Scientist: The surface to be covered is a patch of strands, neighbouring loops and a helix end on a DUF4258 domain-containing protein from a Phycisphaerales bacterium. The binder is a nanobody, numbered sequentially rather than by an antibody scheme.

Target: MLRWMDLRFTQHAKDVIAERKIEVKWVERVLLAPQLVEDADDGLRHFFARILEREGRVLRVVVDPARDAWWVVTAFLDRRMKDRLP

Starting binder: QVQLQESGGGLVQPGGSLRLSCAASGSISSNDLVGWYRQAPGKQREPVAISMSAGKILYAEPVKGRFTISRDNAQNKVYLQMNSLKPEDTAVYYCWLHPKGQTPLSWGQGTQVTVSS

The two are predicted to dock like this:
């Protein structure tokens, strides 16, 4: 398991990752090797990559760039991105 | 699209150091994502490090404590300082840049690093 001393999760992010059965290693992989990055209107930065373990579905990881570290605020498998990545 | 060119690779003995440089043809803003990947023969590309704005940095486990990513936005350069090199670090190293609001990621052409006795 990779240990990312500078990667942090809000309590909301921890809750939804557990509820949605998302593995932290997938979140780390998306952040380290994103296929797409978008800056959303809410000031958050969205990272996207396919997760082979979930049939190639796209995992969206949302980060708050204004905080003092890499803070994950939420994550979910985003069906709307199915045809938007290679 | 921004063009990227890596340099600074070479042959070095285990325990040695190298500093990789990545020159960008366009501006690097403080909010741009920058990072390094590497690819060893017969393996998939793997991430090495990523830097977000304000010096927020993540390192892959095999290199943490040994490698340091940095950037000089005024000169449009990204660096990777590699210390305590091991044979397992032998690979082609690629820098990459994701300008804010742009897709897809821009990739460099790579520089070979060989760590061998």
């Amino acid at each position: 398991m990779l240990r990312w001393m500078d990667l942090r999760f809000t309590q909301h992010a921890k809750d939804v990752i557990a509820e949605r059965k998302i593995e932290v290693k997938w979140v780390e992989r998306v952040l380290l090797a994103p296929q797409l990055v978008e800056d959303a209107d809410d000031g958050l930065r969205h990272f996207f990559a396919r997760i082979l373990e979930r049939e190639g579905r796209v995992l969206r990881v949302v980060v708050d760039p204004a905080r003092d570290a890499w803070w994950v605020v939420t994550a979910f498998l985003d069906r709307r991105m199915k045809d938007r990545l290679p | 699209q921004v063009q990227l060119q890596e340099s600074g690779g070479g042959l070095v003995q285990p325990g040695g150091s190298l500093r990789l440089s990545c020159a960008a043809s366009g501006s690097i803003s403080s909010n741009d994502l920058v990072g390094w990947y590497r690819q060893a023969p017969g393996k998939q590309r793997e991430p090495v490090a990523i830097s977000m704005s304000a010096g927020k940095i993540l390192y892959a486990e095999p290199v943490k404590g040994r490698f340091t990513i940095s950037r000089d936005n005024a000169q449009n350069k990204v660096y990777l300082q590699m210390n305590s090199l091991k044979p397992e670090d032998t690979a082609v190293y690629y820098c990459w840049l994701h300008p804010k609001g742009q897709t897809p990621l821009s990739w460099g052409q790579g520089t070979q690093v060989t760590v061998s006795s």

Colleague: All structures and binding changes here are computed predictions, not observations. Each variant is built on the incumbent, the best design so far, and compared with it.

Scientist: What is the impact of N31R with L33I on binding strength?

Colleague: Predicted binding strength falls sharply. In the starting CDR1, N31 hydrogen-bonds through its backbone to target R45, and L33 rests against target V37, R45 and F47. The variant has no reliable pose, so contacts cannot explain the loss. The starting design stays.

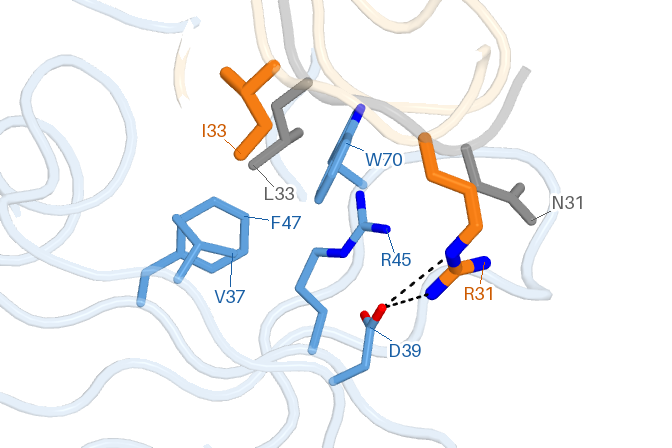
L33I and N31R near target V37, R45 and F47, with old side chains gray, new ones orange and target residues blue. Here and below, any dashes link polar atoms that lie close in one sampled model; the discussion ignores those that don't recur across predictions.

Scientist: Does Y59E with L105D raise, lower or preserve binding?

Colleague: It lowers predicted binding greatly, leaving no dependable pose. Y59 in CDR2 lies against target W4, and L105 in CDR3 grazes target P34. Both become acidic beside nonpolar partners, which may be the cost.

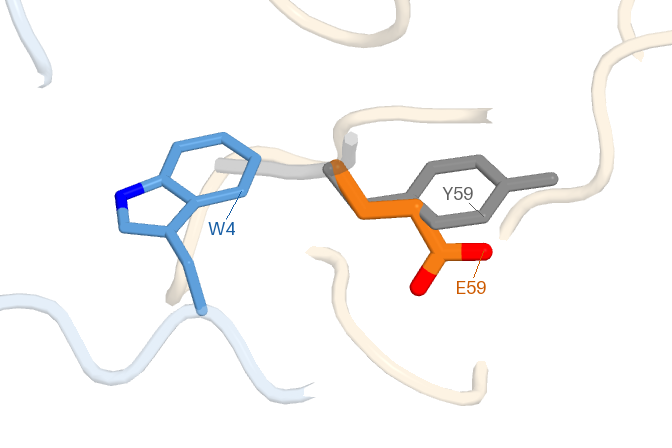
Y59E near target W4, laid onto the incumbent's pose.

Scientist: Tell me whether N31R with L58T improves affinity.

Colleague: No, predicted affinity drops steeply, and the binder cannot be placed with confidence. L58 in CDR2 nestles among target W4, D6, L7, L31 and W70. Smaller, polar threonine could underfill that mostly hydrophobic site, though N31R may share the blame.

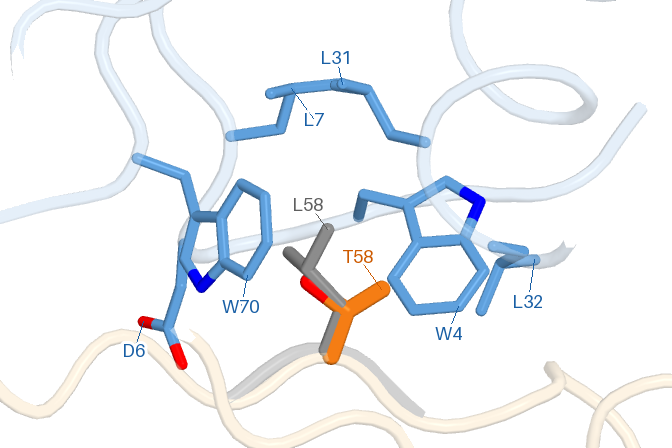
L58T among target W4, L7, L31 and W70, laid onto the incumbent's pose.

Scientist: Does L33I with L58F strengthen binding?

Colleague: No, modelled binding gets much weaker, with no trustworthy pose. Both positions stay hydrophobic, so shape may matter: isoleucine branches nearer the backbone, and phenylalanine puts a rigid ring where leucine fits beside target W70.

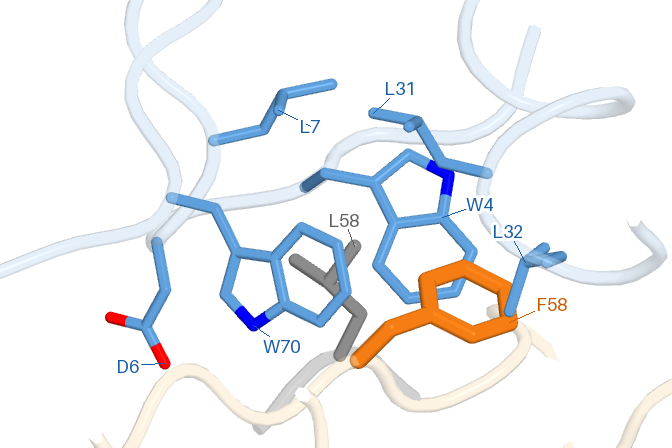
L58F among target W4, L7, L31 and W70, laid onto the incumbent's pose.

Scientist: Should H98Q with P104R be avoided?

Colleague: No, it boosts predicted binding and becomes the incumbent. In CDR3, Q98 keeps histidine's contact with target V37 and the hydrogen bond to its backbone. Neither residue at binder position 104 steadily meets the target. Binder I50 gains contact with target L31, but the contacts explain little of the improvement.

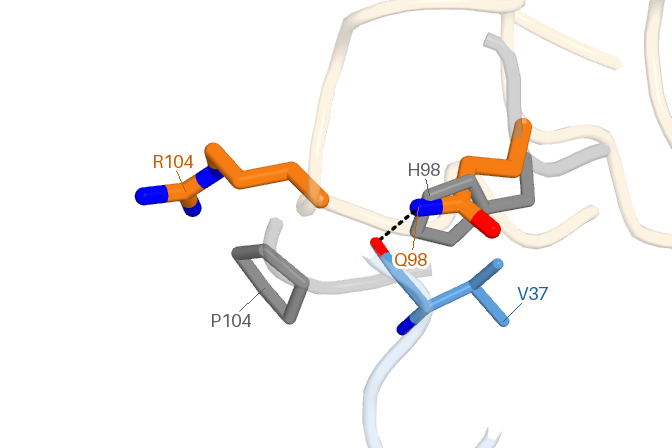
H98Q and P104R, shown with target V37.

Scientist: Pick the word for binding with K56G, I57Y, L58E and G101L: stronger or weaker?

Colleague: Far weaker in the prediction, with no settled pose. K56 in CDR2 hydrogen-bonds to the backbone of target P65 and R67, which glycine has no side chain to reach. L58E puts charge where the incumbent meets target L7, L31, L32 and W70. Either could hurt, as could enlarging the lightly engaged I57, or G101, whose backbone bonds to target D39.

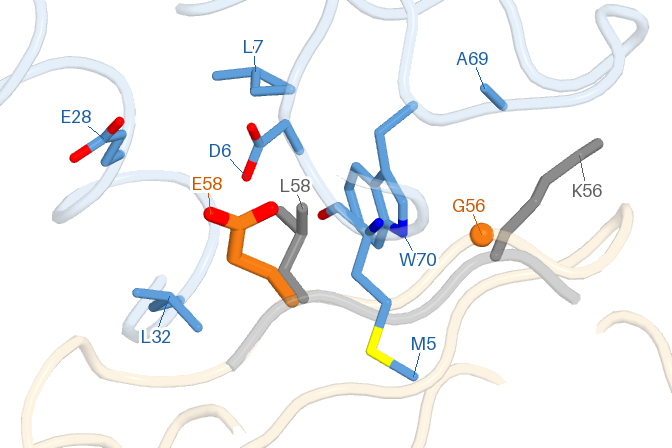
L58E and K56G near target L7, L32, A69 and W70, laid onto the incumbent's pose.

Scientist: How do I50D and L58G affect binding strength?

Colleague: Predicted strength decreases heavily, and no credible pose emerges. These CDR2 residues together cover target L31, L32 and W70. Aspartate would bury a charge there and glycine would leave a gap, probably spoiling the hydrophobic fit.

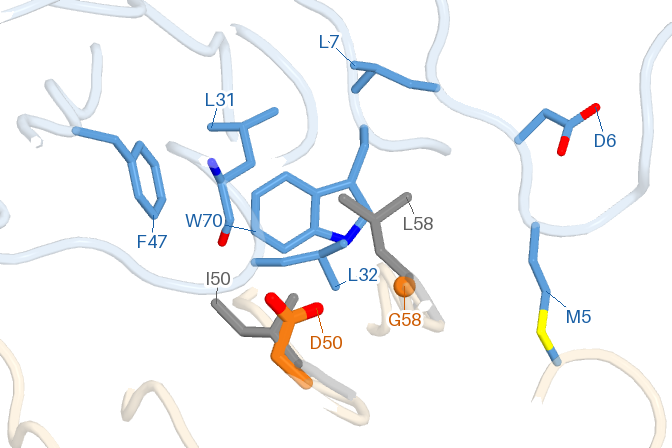
L58G and I50D near target L31, L32 and W70, laid onto the incumbent's pose.

Scientist: Do L58W, W96V, Q98W and G101N raise, lower or preserve binding?

Colleague: They lower predicted binding greatly. Tryptophans might crowd the site at binder position 58 and the contact with target V37, while valine removes the CDR3 ring lying against target P34. G101N also constrains the backbone beside target D39. Without a reliable pose, these possibilities cannot be separated.

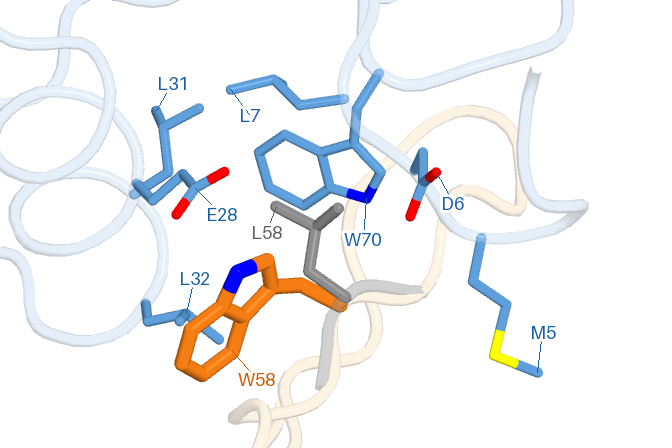
L58W near target L7, L31, L32 and W70, laid onto the incumbent's pose.

Scientist: Does L33I with G101A improve affinity?

Colleague: No, computed affinity drops sharply, and the placement is uncertain. L33I reshapes the contact with target V37, R45 and F47, and alanine adds just a methyl group near target D39. The contacts do not explain so large a loss.

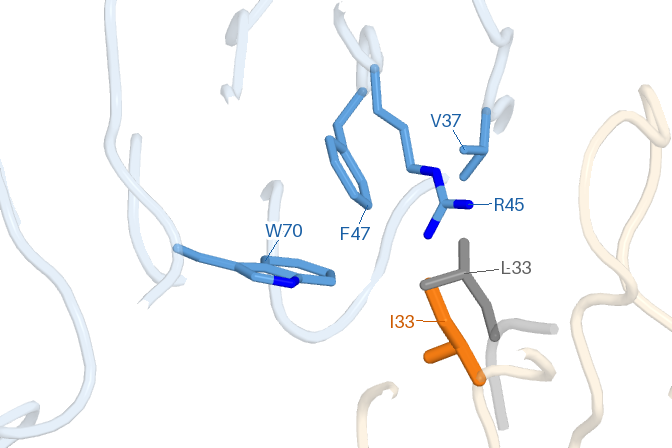
L33I beside target V37, R45 and F47.

Scientist: Do M52I, Q102S, T103S and R104T strengthen binding?

Colleague: No, predicted binding gets much weaker, with no convincing pose. M52 in CDR2 reaches target V63, P65 and W70, which shorter, branched isoleucine may struggle to match. In CDR3, T103S removes a methyl group near target L36, while Q102 and R104 have little contact to lose. No single cause is isolated.

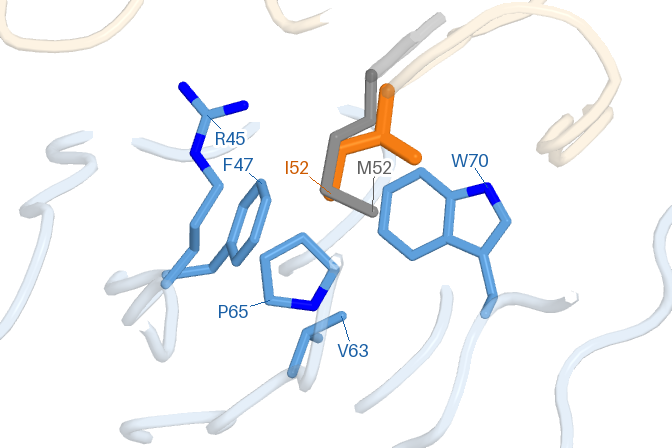
M52I near target V63, P65 and W70.

Scientist: Should L33I with K100Y be avoided?

Colleague: Not necessarily; it is predicted to be about neutral, so the incumbent stays. I33 keeps leucine's partners, showing that isoleucine can fit. In CDR3, Y100 lies against target D39 and R45, which lysine only brushes. Binder Q98 trades its bond to the target V37 backbone for bonds to D39 and R45. Binder M52 gains target R45, while binder I50 loses target L31.

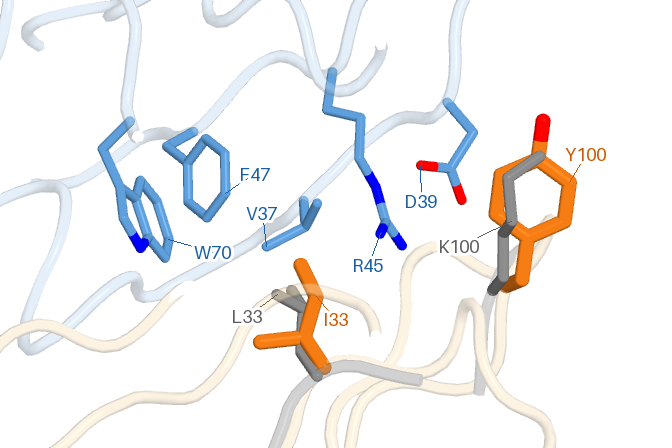
L33I and K100Y near target V37, D39, R45 and F47.

Scientist: With L33M, I50T, W96F and L105H, is binding stronger or weaker?

Colleague: Much weaker, by prediction. M33 keeps target F47 and reaches P34, but gives up V37 and R45. T50 retains only target L32, F96 loses target P34, and H105 merely skims it. Binder K100 gains a salt bridge with target D39, apparently too little to offset the thinner packing and lost hydrogen bonds from binder Q98 and G101.

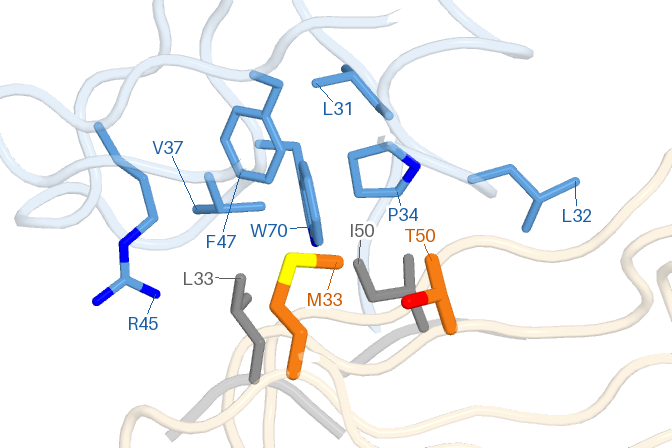
L33M and I50T near target L32, P34, V37, F47 and W70.

Scientist: What do W96A and T103D do to binding strength?

Colleague: Predicted strength decreases greatly, and the pose is unresolved. Alanine strips away the ring covering target P34, and aspartate sets a charge against target L36. Both plausibly weaken CDR3's nonpolar contacts.

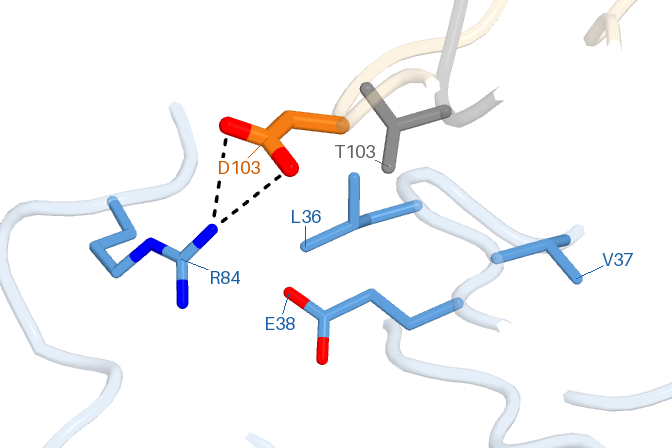
T103D near target L36, V37 and E38.

Scientist: Does P99V with K100Y raise, lower or preserve binding?

Colleague: It raises predicted binding, making this the incumbent. V99 brushes target D39, whereas proline has no steady contact. Y100 again lies against target D39 and R45, and binder Q98 again switches its hydrogen bonding to them, suggesting that tyrosine encourages this arrangement. Binder T103 gains a backbone-to-backbone bond with target V37, perhaps because removing proline frees the loop.

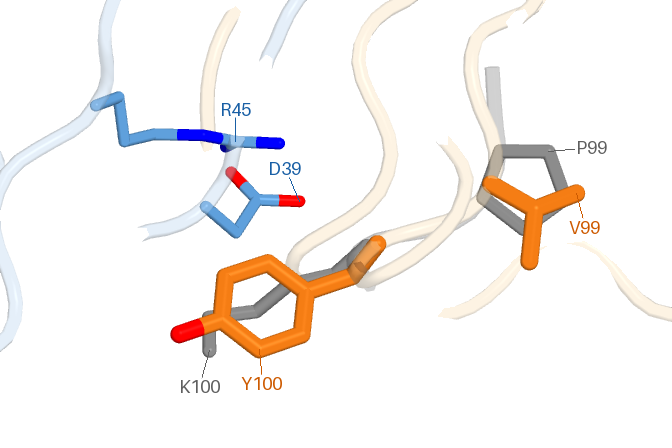
K100Y and P99V beside target D39 and R45.

Scientist: Tell me whether N31E with V99K improves affinity.

Colleague: No, expected affinity drops steeply, with no secure pose. N31 bonds to target R45 through its backbone, and V99 only grazes target D39. Each new charge is opposite to that partner's, so the contacts leave the loss unexplained.

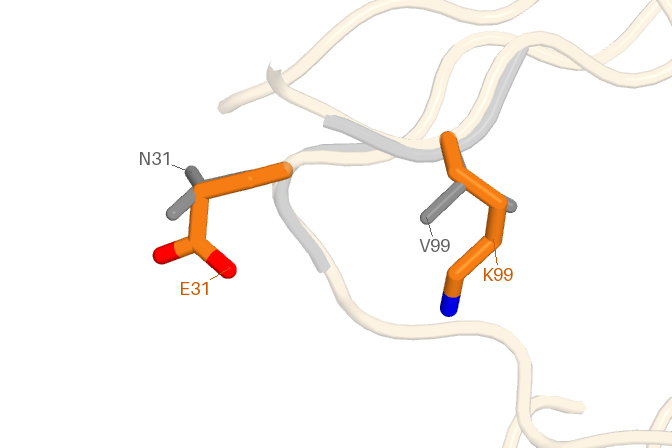
N31E and V99K laid onto the incumbent's pose, with no target residue near enough to draw.

Scientist: Do N31R, L33I, I57L and G101K strengthen binding?

Colleague: Yes, they strengthen predicted binding, and all are carried forward. R31 and I33 keep their predecessors' contacts, L57 just skims target W70, and binder K56 loses target D68. K101 retains the backbone bond to target D39, leans against it and adds a salt bridge with target D41. That is the likeliest gain, though it is not isolated. N31R with L33I fares badly in the starting design, so the pair's effect seems to depend on its surroundings.

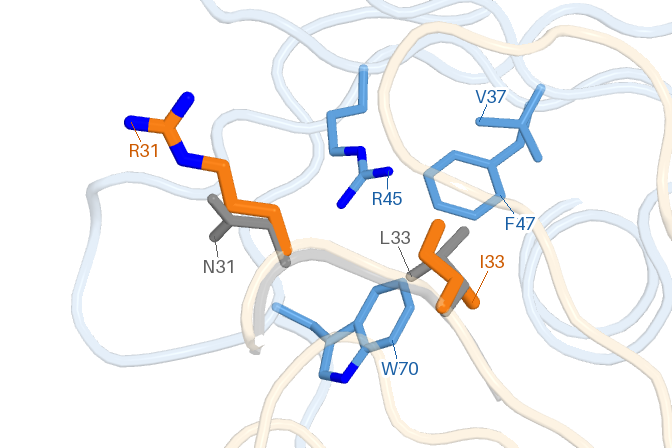
L33I and N31R near target V37, R45 and F47.

Scientist: Should I33L with L105P be avoided?

Colleague: Yes, predicted binding drops sharply and the binder shifts. L33 keeps target V37 and F47 but loses R45. Proline abandons L105's contacts with target P34 and L36, and CDR2 loses target V63 and A69. Binder R31 gains a salt bridge with target D39 but approaches the like charge of target R45. Since leucine at binder position 33 serves earlier incumbents, proline is the likelier culprit.

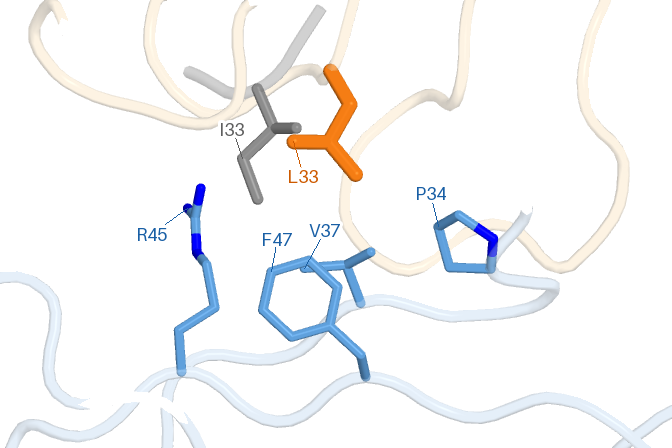
I33L near target V37, R45 and F47.

Scientist: For K56R, L58A, Y59D and L105F, is it stronger or weaker?

Colleague: Weaker, in the prediction, so the incumbent stays. R56 keeps the bond to target R67 but loses those to P65 and W70. A58 leaves leucine's hydrophobic site and meets only target W4, while D59, like tyrosine here, makes only slight contact. F105 extends to target Q35 and V37, yet binder T103 loses its backbone bond and binder M52 loses target V63 and P65. The CDR2 losses probably outweigh the gains.

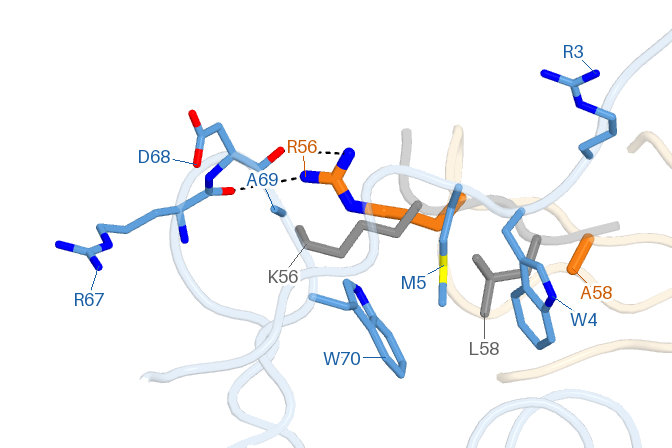
K56R and L58A near target W4, R67, A69 and W70.

Scientist: Which design is best overall?

Colleague: The one carrying N31R, L33I, I57L, H98Q, P99V, K100Y, G101K and P104R. It is predicted to bind far better than the start, with a confidently modelled interface.

Final binder: QVQLQESGGGLVQPGGSLRLSCAASGSISSRDIVGWYRQAPGKQREPVAISMSAGKLLYAEPVKGRFTISRDNAQNKVYLQMNSLKPEDTAVYYCWLQVYKQTRLSWGQGTQVTVSS

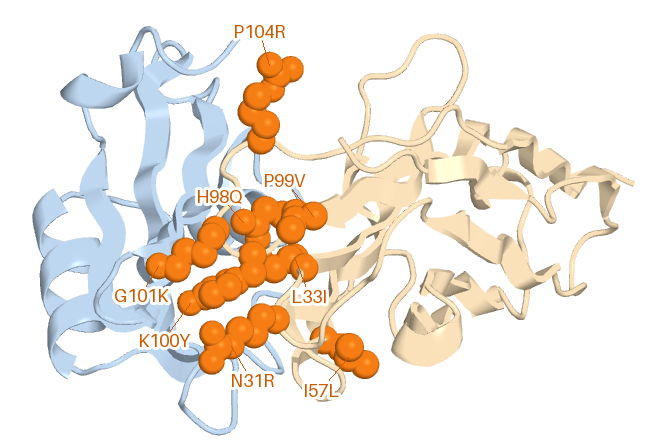
The whole final complex, with target pale blue, binder pale orange and side chains differing from the start as orange spheres.

Scientist: What does this target want from a binder?

Colleague: The predictions favor a hydrophobic centre with polar contacts around it. Binder I50, M52 and L58 surround target W70, while K56 bonds to the adjacent loop's backbone. Leucine or isoleucine at binder position 33 covers target V37 and F47, and binder W96, T103 and L105 cover target P34 and L36. Around target D39, D41 and R45, they favor a hydrogen-bonding glutamine at binder position 98, an aromatic tyrosine at 100 and a positive lysine at 101.

They disfavor smaller, bulkier or charged replacements for binder L58, polar residues at 50, smaller ones at 96, and acid or proline at 105. Every such substitution comes with others, so these are patterns rather than isolated effects.